Designing a minibinder against a Bradyrhizobium Rieske domain

The target is a Rieske domain-containing protein from Bradyrhizobium, possibly just one domain of it, and the starting design is a helical binder of 72 residues. All structures and outcomes here are computational predictions, presumably sensible guesses but not measured results.

Target: MTTTTTSWKHLCAAAKLREGEPLGFTVDELRIGLYKIDDEIFATDDVCPHAFALLSTGFIEGHVVECPLHGAMFDVRNGECHAGDYDDIRVFPVEVRDGEVYVNIDGAAAA

Starting design: GLSPAELARMEAFKRRLEKEQPEVMAEAKKIDFSKFKSAKEAVEAFKKKYGKEFSFEEIVNVVALLFHMAHQ

A model of the two together, with the target as the first chain:
């Protein structure tokens, strides 16, 4: 972790997350989607880069989220767009500390 | 343009949002979204006008939907 500790932001208690039920959060004007899949937690951009709808309000199958408006699909593990020629979404590092979920807003990566 | 399947998906999403966000939908329907060049621009403009009444997460799906419908 070469960035400052201020780049880690608290989102929620880990116990609030349920398998396959994403949650959305606003952190500093950044909208983040949080996913629990097979006991792993993933964090991505929540705003679909094509439709500008919220991915966390869409549909989940495996590690793929489908935008509810136009059906663009993204892998939450790496941010890759699977349908069409749209931009990939960013993924963010996640840590669970004492039962609480934190996201690193400076650590974003895209596929 | 959108395919018939994509249009049907948008209509289903509209019905869902009318149920989930009826107040935002009512206010957003008063606006001509065809004048914006992107959904992002439309959402930002609506938030500047209504951000005191509605949060970003309440706004974004409704405005993005209506923007895309206006550009069909």
């Amino acid at each position: 972790m070469t960035t400052t500790t201020t780049s880690w932001k608290h989102l929620c208690a880990a116990a609030k997350l349920r398998e396959g039920e994403p949650l959305g959060f606003t952190v500093d004007e950044l909208r983040i989607g949080l996913y629990k899949i097979d006991d792993e937690i993933f964090a991505t951009d929540d705003v679909c880069p094509h439709a500008f709808a919220l991915l966390s309000t869409g549909f989940i199958e495996g590690h793929v989220v489908e935008c509810p408006l136009h059906g663009a699909m993204f892998d939450v593990r790496n941010g890759e767009c699977h349908a069409g020629d749209y931009d990939d979404i960013r993924v963010f590092p996640v840590e669970v500390r004492d039962g609480e979920v934190y996201v690193n807003i400076d650590g974003a990566a895209a596929a | 343009g959108l395919s018939p399947a994509e249009l049907a998906r948008m209509e289903a999403f509209k019905r869902r949002l009318e149920k989930e966000q009826p107040e935002v939908m009512a206010e957003a329907k008063k606006i001509d979204f065809s004048k914006f060049k992107s959904a992002k621009e439309a959402v930002e403009a609506f938030k500047k006008k209504y951000g005191k009444e509605f949060s970003f997460e309440e706004i974004v799906n409704v405005v993005a939907l209506l923007f895309h419908m206006a550009h069909q």

The binder sits mostly against the target's loops. From helix 1, R9, M10 and F13 gather around target P68, L69 and H70, while R16 reaches target T57. From helix 3, A39, K40 and V43 lean on target F52. Helix 4 runs from target R31, past L54 and F52, to H70. Each variant is compared with the parent sequence, meaning the best design so far, and all mutations are in the binder.

1. N61M changes a helix 4 asparagine that rests on target L54 and hydrogen bonds to its backbone and to target T57. The variant ranks far worse, and the model cannot place it with confidence. Methionine lacks the amide that makes those bonds, which probably help fix the helix in position.

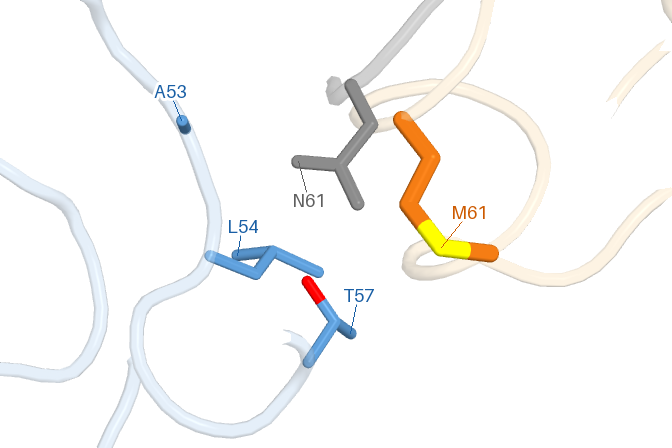
N61M near target A53, L54 and T57, with the old side chain in gray, the new one in orange and the target's residues in blue. These views use one predicted model apiece and draw its polar contacts as dashes; some don't hold up in repeat predictions, and the text doesn't count them.

2. F56A removes a helix 4 ring that lies against target R31. This is predicted to be harmful. Alanine keeps no consistent contact with the target, so the ring's reach and broad surface seem to be useful here.

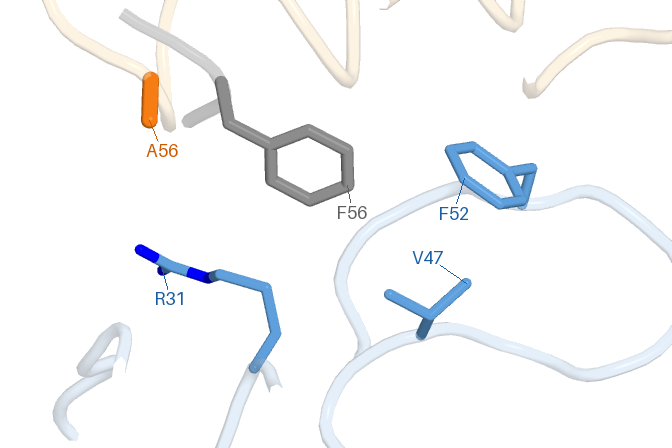
F56A with target R31, V47 and F52.

3. F13Y adds a hydroxyl to the helix 1 ring nestled against target P68 and L69. It ranks worse. Tyrosine still touches both, but M10 loses target L69, R16 its hydrogen bond to target T57, and A64 its contact with target F52. Making room for the hydroxyl may nudge the whole binder.

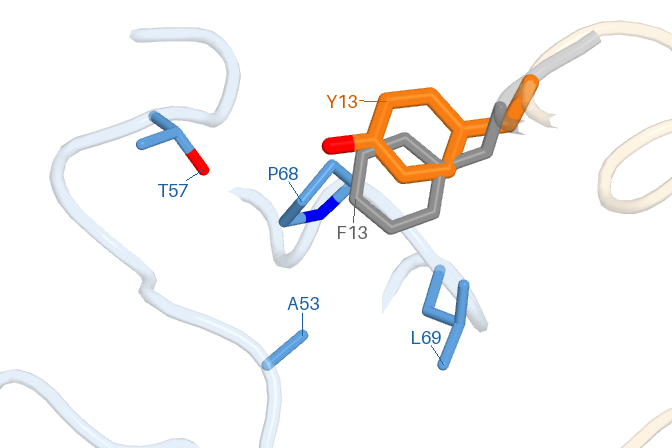
F13Y among target A53, T57, P68 and L69.

4. A39I enlarges a helix 3 alanine that touches target F52. The prediction is that this does harm. Isoleucine still meets F52, and R16 even gains contact with target T57, so the contacts don't explain the drop. A branched side chain may be too bulky here.

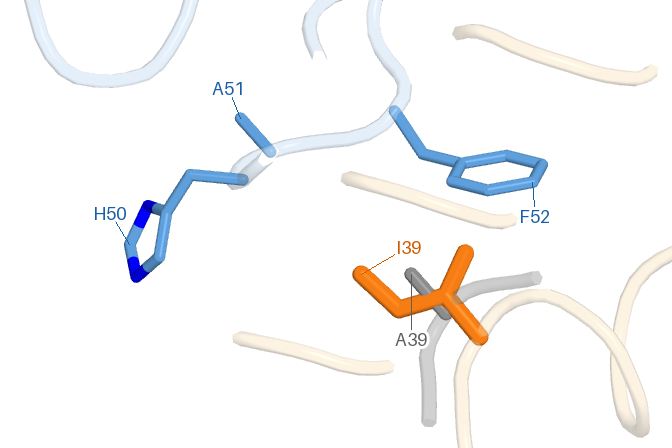
A39I beside target H50, A51 and F52.

5. L65A trims a helix 4 leucine that only grazes target L69. The ranking is essentially unchanged. Alanine grazes L69 too, and R9 picks up contact with target P68. The leucine's bulk apparently adds little, though it stays in the parent sequence.

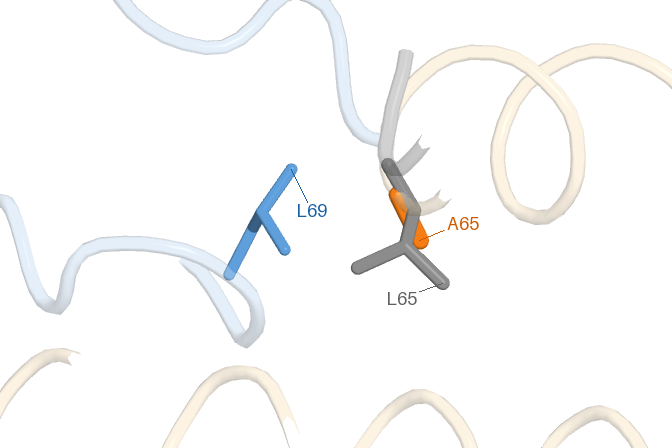
L65A next to target L69.

6. A39M puts a long, flexible side chain in place of the alanine against target F52. This one ranks far worse. Methionine touches F52, but its neighbor K40 no longer does. Together with A39I, this suggests that helix 3 needs a small residue here to sit close to the ring.

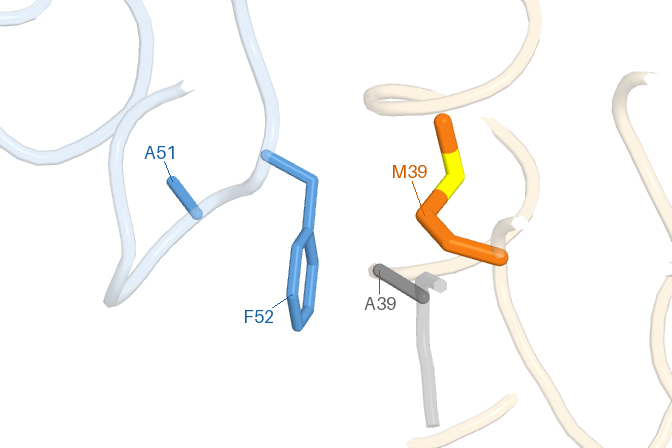
A39M beside target A51 and F52.

7. E57R reverses the charge of a helix 4 glutamate that lies along target R31 and forms a salt bridge with it. The variant ranks better and becomes the parent sequence. Arginine gives up R31 for a salt bridge with target D46, a hydrogen bond to target S56 and contact with target G24 and L54. Its length and hydrogen-bonding tip probably let it engage more of the surface.

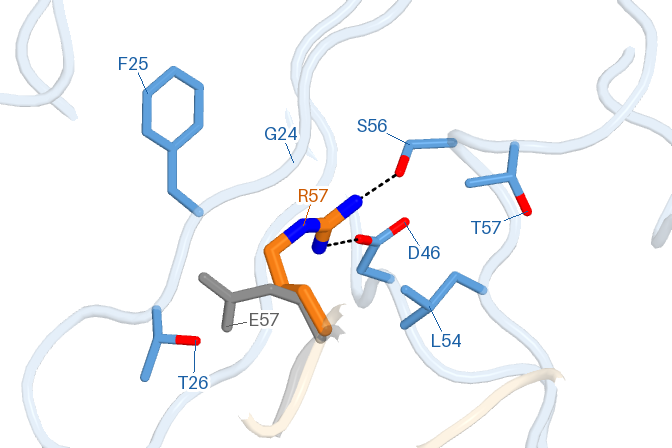
E57R with target residues including G24, D46, L54 and S56.

8. L65V shortens the leucine at the edge of target L69 to a branched valine. It is predicted to be harmless but no improvement, so leucine stays. Valine settles against L69 while M10 loses target H70, changes that may offset each other.

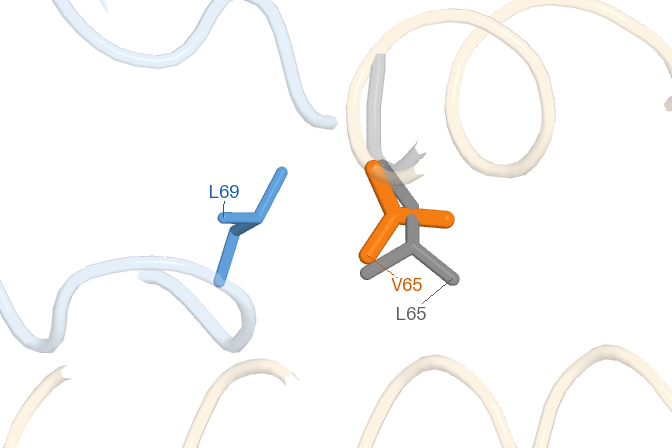
L65V next to target L69.

9. A64S adds a hydroxyl to the helix 4 alanine that sits against target F52. The mutation is predicted to be helpful and joins E57R in the parent sequence. Serine hydrogen bonds to the backbone of F52, likely satisfying a polar group in the loop while adding very little bulk.

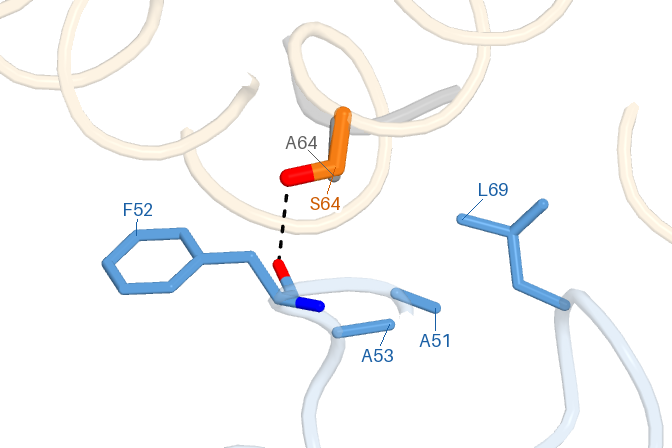
A64S facing target A51, F52, A53 and L69.

10. K49E flips the charge of a helix 3 lysine that has no lasting contact with the target. It ranks better and is carried forward. Glutamate makes no lasting contact either, so the interface offers no explanation. An effect on the binder's own fold or charge balance is possible.

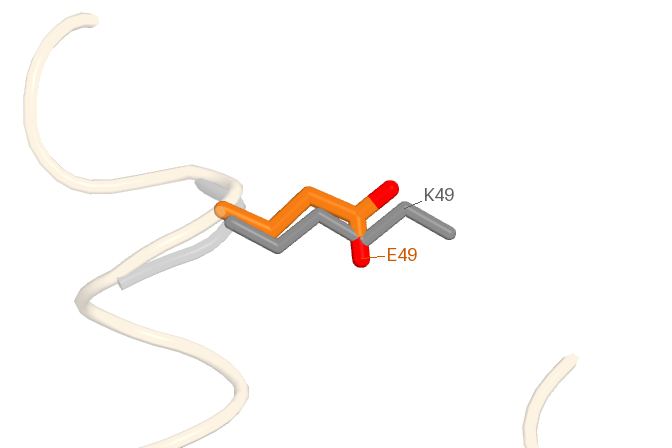
K49E, with no target residue close enough to be drawn.

11. S64D swaps the serine bonded to the backbone of target F52 for aspartate. The ranking falls sharply, and the model finds no convincing way to dock the variant. Aspartate is larger, charged and normally unable to donate a hydrogen bond, probably a poor match for a tight spot against the backbone.

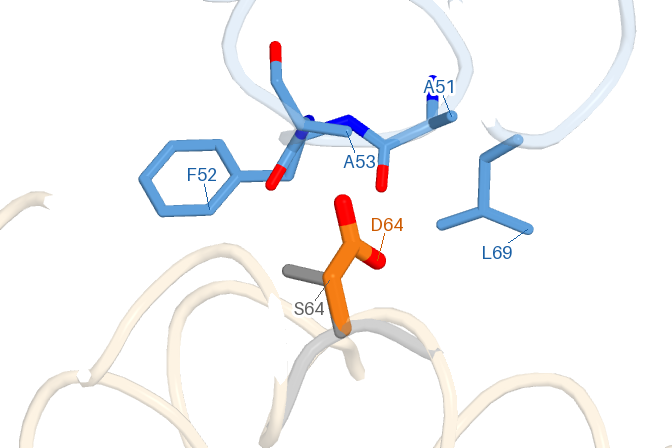
S64D laid onto the parent's pose, near target A51, F52, A53 and L69.

12. R9K alters a helix 1 arginine that forms a salt bridge with target E66, touches E66 and H70, and hydrogen bonds to the backbone of target C67. It ranks about level with the parent, and arginine is retained. Lysine keeps only the salt bridge, suggesting that the charge pairing matters most.

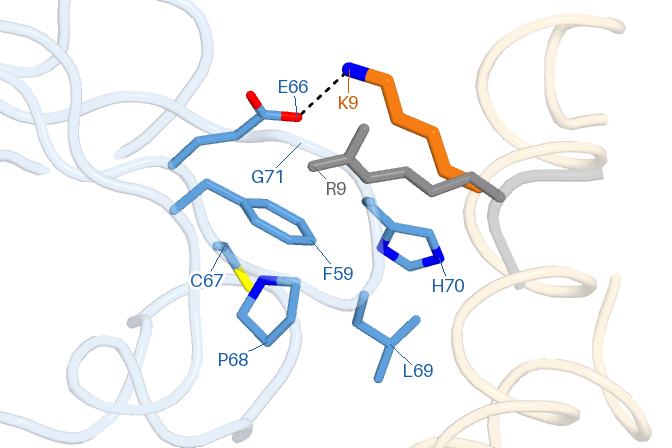
R9K with target residues including E66, C67 and H70.

13. L65I exchanges the leucine, which in the current parent rests on target L69, for its isomer. This is predicted to be harmful. Isoleucine also rests on L69, so the contacts leave the result unexplained. Branching near the backbone cannot be the whole story, since valine was tolerated, albeit in an earlier parent.

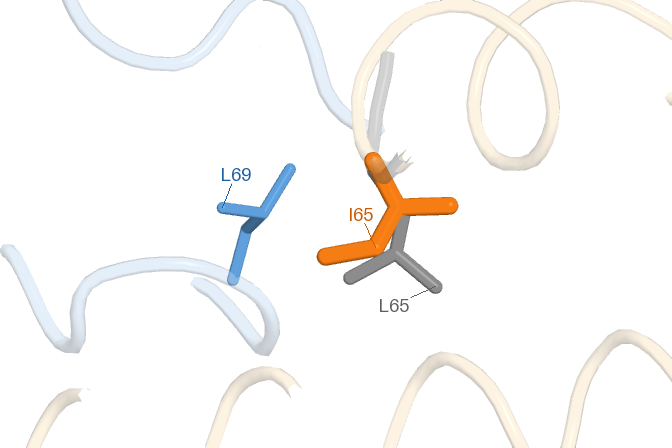
L65I next to target L69.

14. S64V replaces the serine hydrogen bonded to target F52 with a nonpolar, branched residue. The variant ranks far below the parent, and its placement on the target becomes uncertain. Valine cannot make the bond and, being larger than serine or alanine, probably crowds the loop.

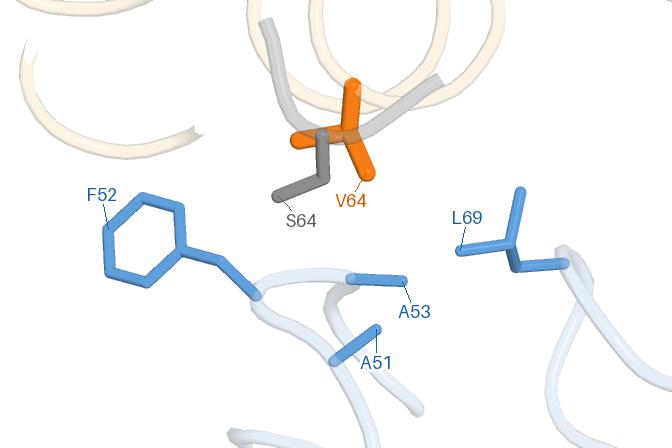
S64V facing target A51, F52, A53 and L69.

15. R16F puts a ring in place of the helix 1 arginine that touches target T57 and hydrogen bonds to its backbone. The predicted harm is large. Phenylalanine finds no stable contact, and over on helix 4, R57 loses target G24, D46 and S56. R16 may therefore help hold the orientation that R57 depends on.

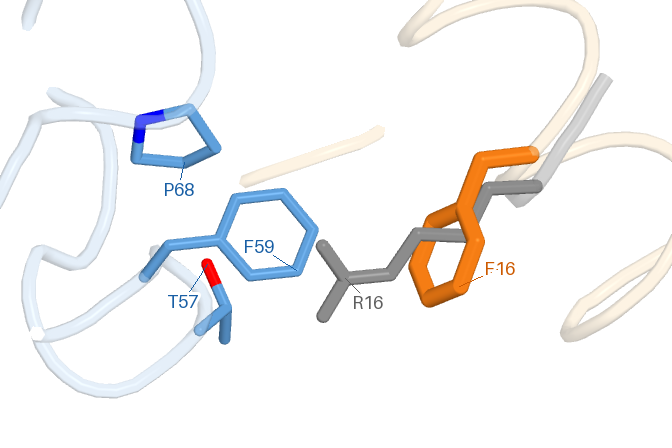
R16F near target T57, F59 and P68.

16. S64G removes the side chain that bonds to the backbone of target F52. It ranks much worse. Glycine only brushes target A51, F52 and L69. It probably leaves a gap that alanine or serine would fill, and its flexibility may also loosen the helix.

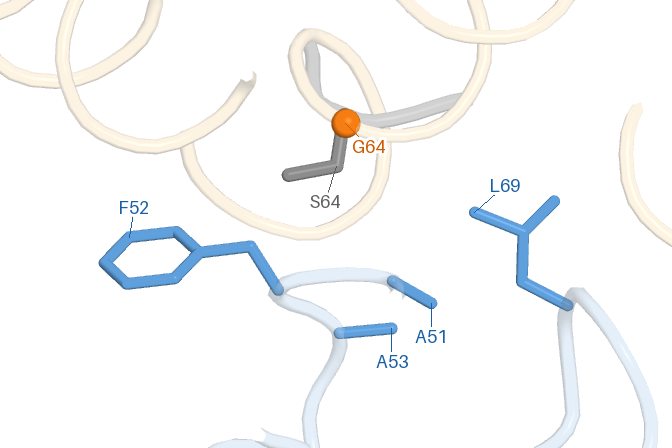
S64G facing target A51, F52, A53 and L69.

17. R9A cuts back the arginine that pairs with target E66 and reaches target C67 and H70. The variant drops far down the ranking, with no trustworthy binding position. Since lysine was tolerated, the likeliest cause is the loss of a long, positive side chain opposite E66.

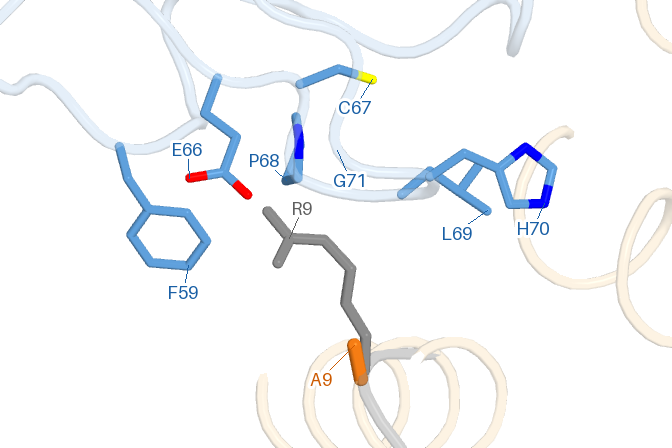
R9A laid onto the parent's pose, near target residues including E66, C67 and H70.

18. V43I adds one carbon to a helix 3 valine that presses on target F52. This is predicted to be very harmful. Isoleucine keeps that contact and S64 gains a hydrogen bond to the backbone of target A51, but F56 and V60 both lose touch with F52. The extra bulk seems to disturb their shared fit around the ring.

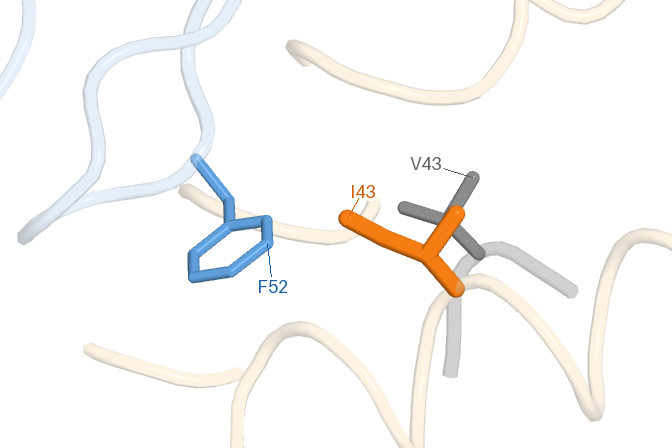
V43I against target F52.

19. L2G removes a side chain in the binder's N-terminal loop that has no persistent contact with the target. It makes no real difference to the ranking and is not kept. Glycine stays clear of the target too, as might be expected outside the interface.

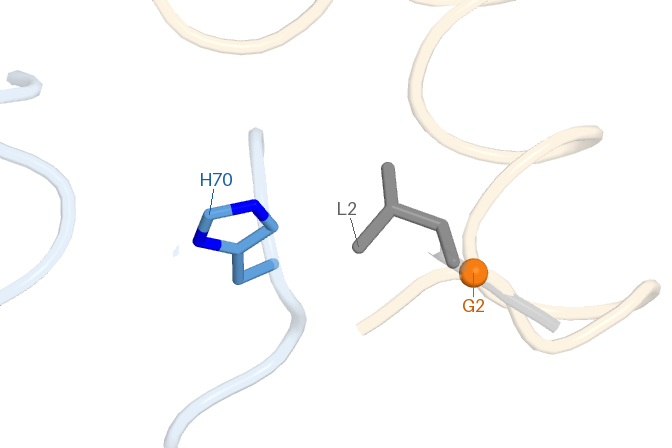
L2G with target H70.

The best design overall is E57R+A64S+K49E. It ranks far better than the starting design, and its predicted interface is confident.

Final design: GLSPAELARMEAFKRRLEKEQPEVMAEAKKIDFSKFKSAKEAVEAFKKEYGKEFSFREIVNVVSLLFHMAHQ

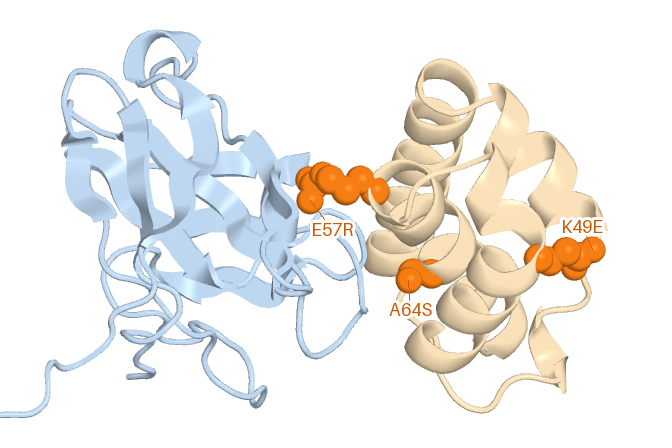
The final complex, with the target in pale blue, the binder in pale orange and the side chains that differ from the start as orange spheres.

The predictions favor a snug fit around target F52, formed by binder A39, K40, V43, F56 and V60. Keep position 39 small, valine at 43 and the ring at 56, and avoid adding bulk on the helix 3 side. Binder position 64 is especially particular: serine, which bonds to the F52 backbone, is preferred to alanine, while glycine, valine and aspartate all rank far below serine.

Polar anchors appear to hold this fit in place. The model favors N61 for hydrogen bonds to target L54 and T57, R16 for the T57 backbone, and arginine at 57 to reach target D46 and S56. Binder position 9 wants arginine or lysine opposite target E66. The nonpolar replacements tried at 9, 16 and 61 all carry a large predicted cost.

Against target P68 and L69, phenylalanine is favored over tyrosine at binder position 13. Binder M10 and H68 also touch this loop but are untested. Position 65 tolerates leucine, alanine or valine, though isoleucine ranks worse. Away from the interface, position 2 accepts glycine, and glutamate is favored at 49 for reasons the contacts do not reveal.